Designing a minibinder for a TipAS antibiotic-recognition domain

The target is a TipAS antibiotic-recognition domain-containing protein from Eubacteriales.

Target sequence: MQAAHLEKRAERYLKLSRLAKETLSNLEGGNQMDKKDLFEGFDYEKMMEEQKQYEAEVKERWGNTEAYKESMTKTSKYTREDWERINEIQMKNLKDLCDLYRAKVSHDDPRVQEVVDSSRKFISDNFYECSLEALSGLGRMYVADNRFAAYYEKFAPGLASYYNNAIQYYCINKATP

Starting binder sequence: MKKSFFELAYEFLESQGFDLGSIESKSSEKEVERIFFALLFLAKLFGIEDEFLKSFEKFERES

All structures and outcomes here are computed rather than measured, with each effect judged by comparing predicted interfaces.

What does K30E do to a binder whose K30 forms a salt bridge with the target's E66? The ranking stays about the same, and the parent sequence is kept. The glutamate finds no steady partner, which suggests that this salt bridge contributes little.

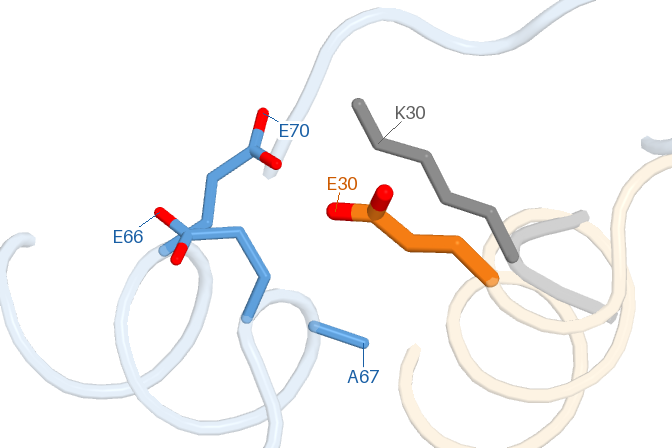
K30E beside the target's E66, A67 and E70, with the old side chain gray, the new one orange and target residues blue. Here and below, any dashes link polar atoms that lie close in one sampled model; the text follows the consensus of the predictions, so the two can differ.

How does F46M + I48V fare, when the binder's F46 packs against the target's F148, Y151 and Y152, and its I48 against R147 and F148? The calculation shows no real preference, so neither substitution is retained. Methionine reaches the same aromatic residues, while the shorter valine only grazes the target. A ring at position 46 appears to be optional.

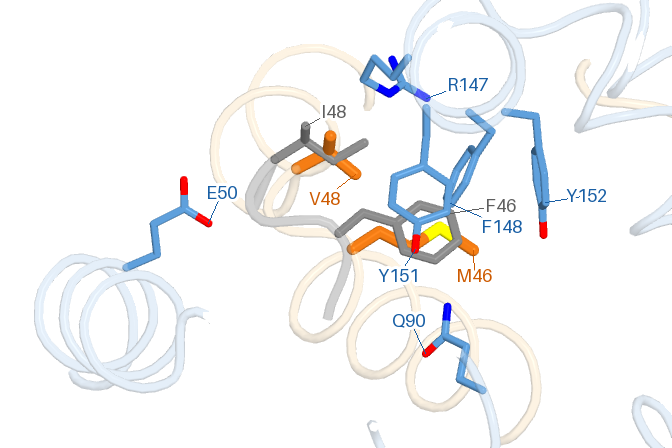
F46M + I48V with the target's R147, F148, Y151 and Y152.

The binder's L42 rests on the target's Y142, so does L42I matter? The variant ranks level with the parent sequence and is set aside. Isoleucine leans on the target's F148 instead, apparently trading one hydrophobic contact for another.

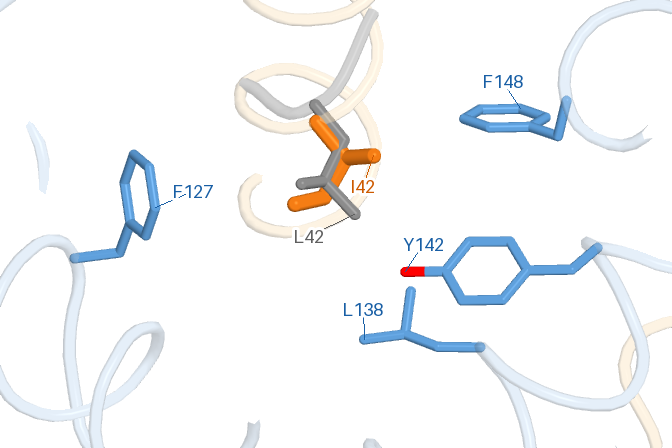
L42I among the target's F127, L138, Y142 and F148.

What about A43D, where the binder's alanine only brushes the target's F148? It is disfavored by the calculation and dropped. The model cannot place this binder with confidence, so its contacts are unknown. Plausibly, a larger, charged side chain sits poorly beside an aromatic ring, where it would lose contact with water.

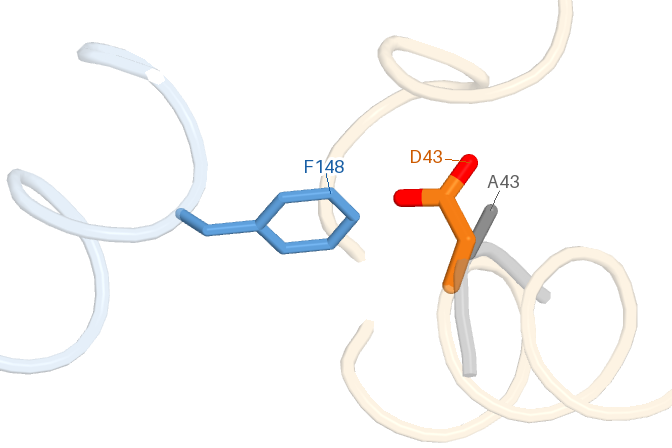
A43D next to the target's F148.

The binder's L45, on the same second helix, packs against the target's W83, I86 and F122. What follows from L45E? The substitution is predicted to impair binding and is discarded. Again no reliable binding arrangement emerges, but burying a carboxylate among these nonpolar residues is likely to be costly.

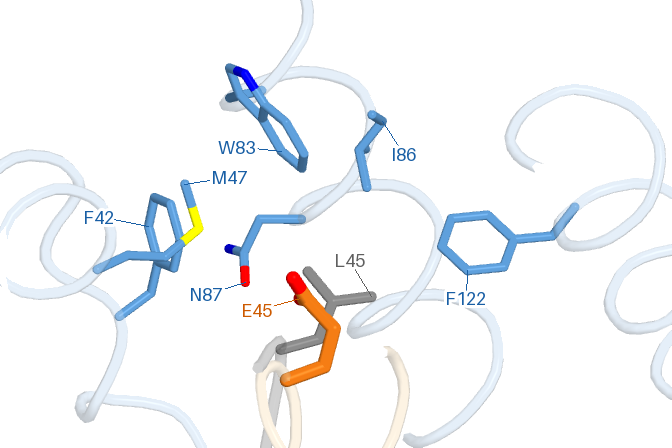
L45E with the target's W83, I86, N87 and F122.

On the binder's third helix, L53 lies against the target's Y54 and W62. Does L53I make a difference? The modelled interface is about as good as before, and the parent sequence stands. Isoleucine touches the same rings, so either hydrophobic shape seems to serve.

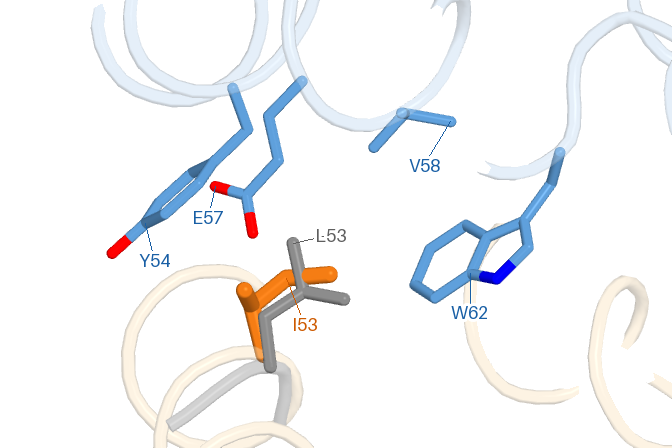
L53I near the target's Y54, V58 and W62.

The binder's E57 sits close to a target glutamate that is also numbered E57. What does E57L bring? The modelled interface improves, and this variant becomes the parent sequence. Leucine packs against the target's Y54, E57 and W62. The gain probably comes from removing repulsion between like charges while adding nonpolar contact with aromatic rings.

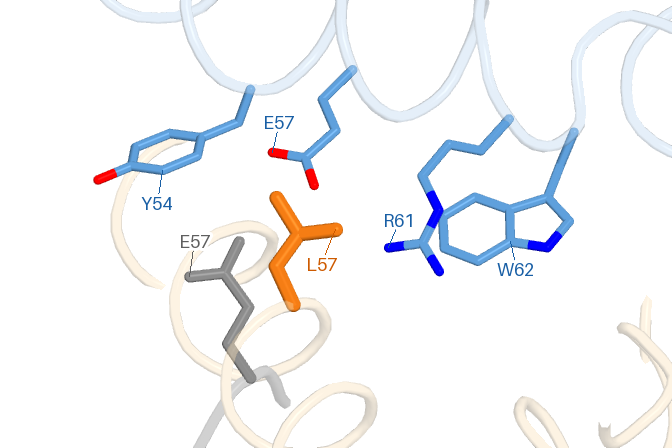
E57L with the target's Y54, E57, R61 and W62.

What happens with E51F, given that the binder's E51 makes a backbone hydrogen bond to the target's R147? The variant ranks lower and is not kept. Phenylalanine preserves that bond and packs on R147, so the local contacts do not explain the decline. Elsewhere, the binder's K30 and K44 lose salt bridges to the target's E66 and E55, which may contribute.

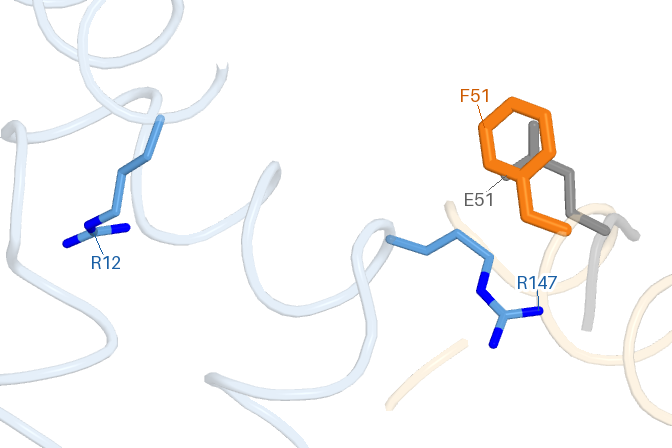
E51F beside the target's R12 and R147.

How does the model treat F46L, which replaces the binder's ring lying against the target's F148, Y151 and Y152? This variant is less likely to bind, by the model, so phenylalanine stays. Leucine still touches F148 and Y151 but misses Y152. Methionine reached that tyrosine in a variant that held its rank, suggesting that reach matters here.

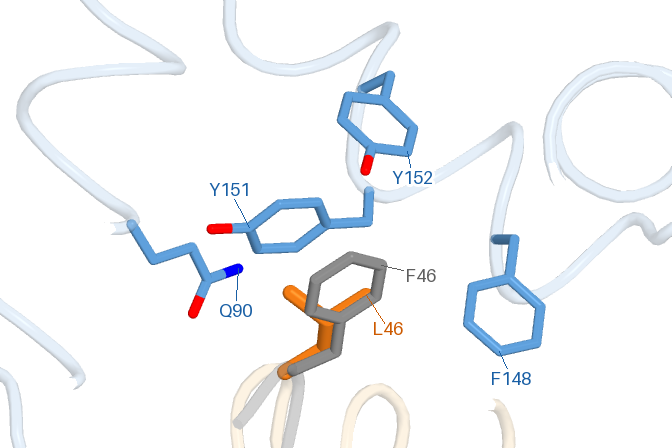
F46L with the target's Q90, F148, Y151 and Y152.

And E51W, at the binder glutamate whose backbone bonds to the target's R147? It is favored by the calculation and enters the parent sequence. Tryptophan packs across the target's N146, R147 and F148, while the binder's Q16 exchanges a hydrogen bond to R147 for a backbone one to N146. The broad indole probably covers a patch that phenylalanine, which packed only on R147, could not span.

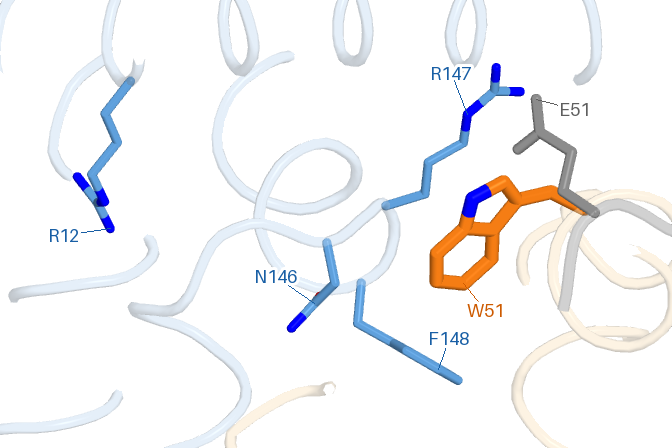
E51W with the target's N146, R147 and F148.

In a binder loop, S22 now has only marginal contact with the target's E133. What comes of S22Q? The ranking hardly moves, and serine remains. Glutamine makes equally little contact, so this position seems peripheral.

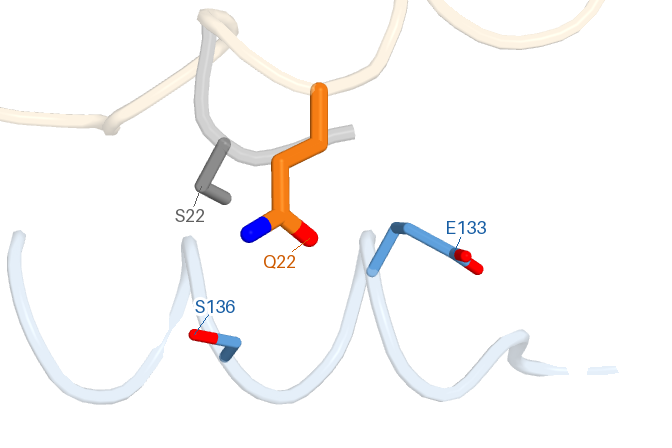
S22Q near the target's E133 and S136.

The binder's F46 now packs on the target's Q90, F148, Y151 and Y152, and its L53 on Y54 and E55. What does F46K + L53I do? The pair is predicted to improve binding, and both substitutions are carried forward. Lysine lays its hydrocarbon stem against F148 and Y151 and hydrogen bonds to Q90 and Y152, while isoleucine contacts Y54 and W62. L53I alone was neutral in an earlier parent sequence, which points toward the lysine, although this variant cannot separate the two.

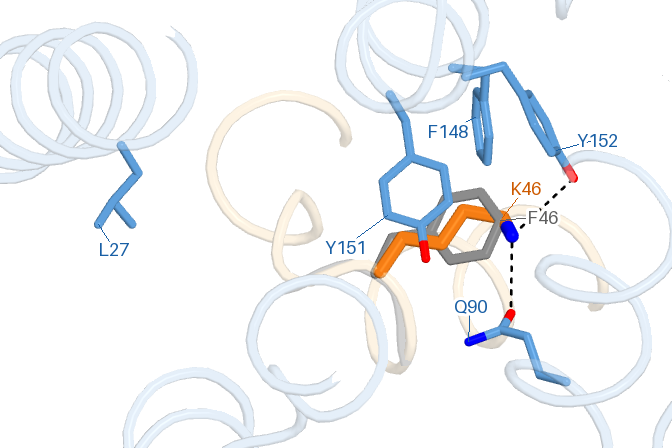
F46K with the target's Q90, F148, Y151 and Y152.

The binder's L39 contacts the target's M141 and F148. How does the smaller side chain of L39V compare? The variant ranks higher and takes over as the parent sequence. Valine keeps the same partners, so the reason is not obvious locally. It may let the helix settle differently, since the binder's L42 gains contact with the target's I123 and its Q16 adds a hydrogen bond to N146, though other contacts are lost.

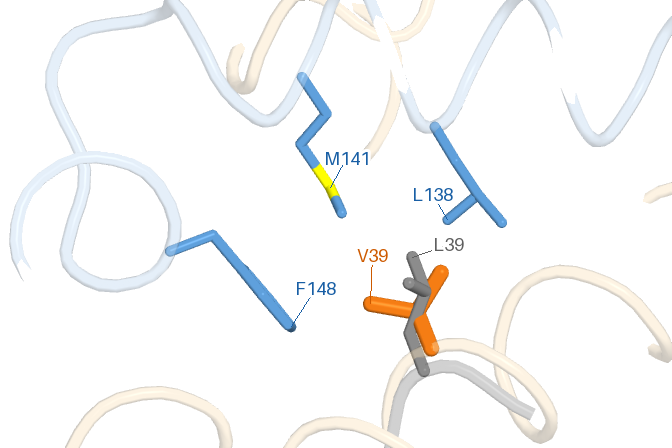
L39V with the target's L138, M141 and F148.

What is the effect of K46F, now that the binder's K46 hydrogen bonds to the target's Q90 and packs on F148, Y151 and Y152? The modelled interface deteriorates, so lysine is retained. Phenylalanine touches all these residues but cannot form the hydrogen bond. This reversal isolates position 46 and supports the inference that a long side chain with a polar tip suits it better than a purely nonpolar one.

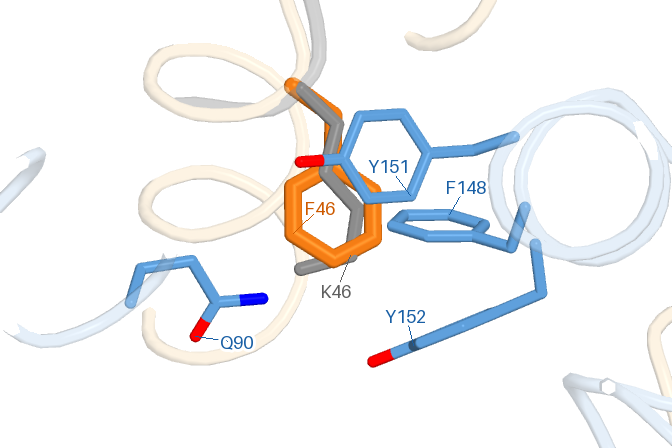
K46F among the target's Q90, F148, Y151 and Y152.

The binder's loop residue F18 covers the target's A134, G137, L138 and M141, while its R34 forms a salt bridge with E70 and rests on Y128. Where does F18T + R34D land? It ranks far lower and is discarded. Threonine touches only G137, and aspartate, though still against Y128, brings a negative charge close to E70. Lost packing and new repulsion could each do harm, and their shares cannot be told apart.

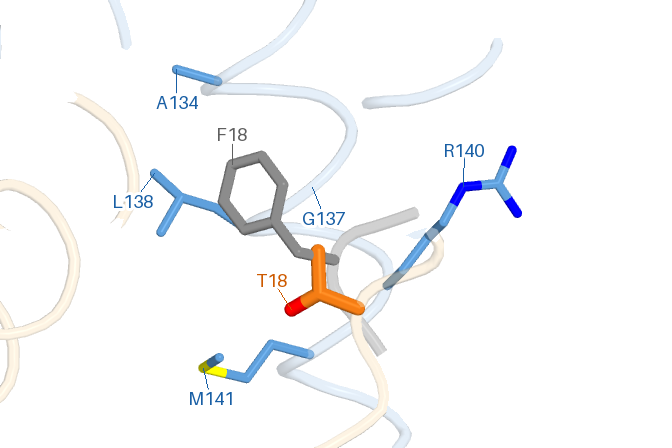
F18T with the target's A134, G137, L138 and M141.

The binder's W51 spreads over the target's N146, R147 and F148, so what does W51T change? The calculation disfavors it, and tryptophan stays. Threonine scarcely reaches R147, and the binder's Q16 gives up its contacts with the target's M141 and N146 for a hydrogen bond to R147. This fits the idea that position 51 benefits from broad coverage of the patch.

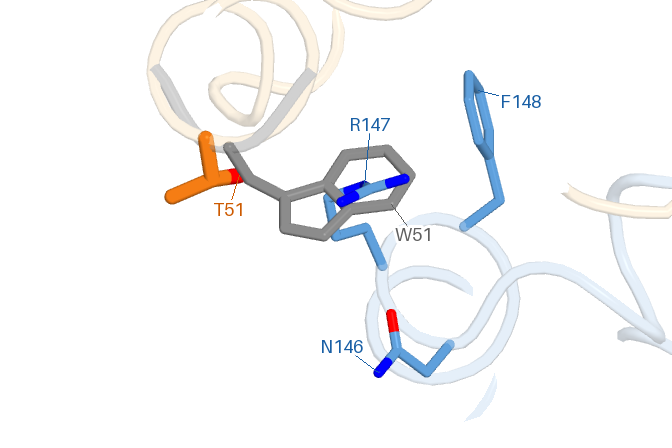
W51T beside the target's N146, R147 and F148.

How does L45I fare where the binder's leucine packs against the target's W83, I86 and F122? Predicted binding is essentially unchanged, and the parent sequence is kept. Isoleucine holds those contacts and adds packing and a backbone hydrogen bond with the target's Q90. Taken with L45E, this suggests that nonpolar character matters more here than exact branching.

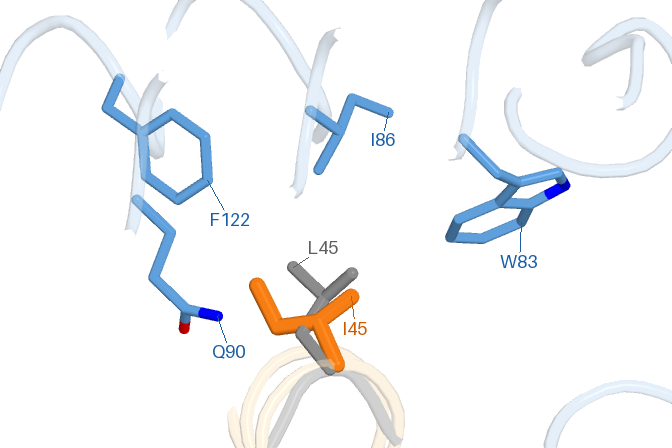
L45I with the target's W83, I86, Q90 and F122.

The best design carries L39V + F46K + E51W + L53I + E57L. It ranks far higher than the starting binder, and its interface is predicted with confidence.

Final binder sequence: MKKSFFELAYEFLESQGFDLGSIESKSSEKEVERIFFAVLFLAKLKGIEDWFIKSFLKFERES

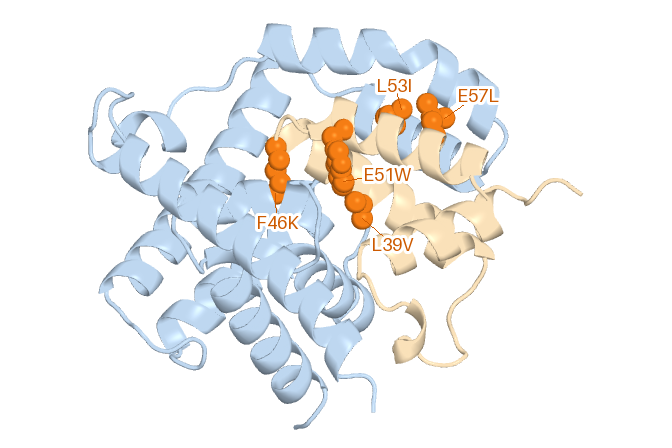
The whole final complex, with the target pale blue, the binder pale orange and the side chains that differ from the start as orange spheres.

For this target, the predictions favor a largely hydrophobic face on the binder's second helix, with polar groups where they find partners. Binder position 45 does well with leucine or isoleucine against the target's W83, I86 and F122. Position 39 favors valine over leucine beside the target's M141 and F148, and position 42 accepts leucine or isoleucine. At position 46, lysine is preferred, probably because it both lies along the target's aromatic residues and hydrogen bonds to Q90. The binder's F37 and F41 also pack extensively, though neither was varied.

On the binder's third helix, the predictions favor tryptophan at 51 over the target's N146, R147 and F148, leucine or isoleucine at 53 against Y54, and leucine at 57 against W62. The binder's F18 and R34 are best kept, since replacing them together brings the largest predicted loss, whereas positions 22 and 30 tolerate the changes tried. The model argues against acidic side chains at binder positions 43, 45 and 57, leucine at 46, and phenylalanine or threonine at 51.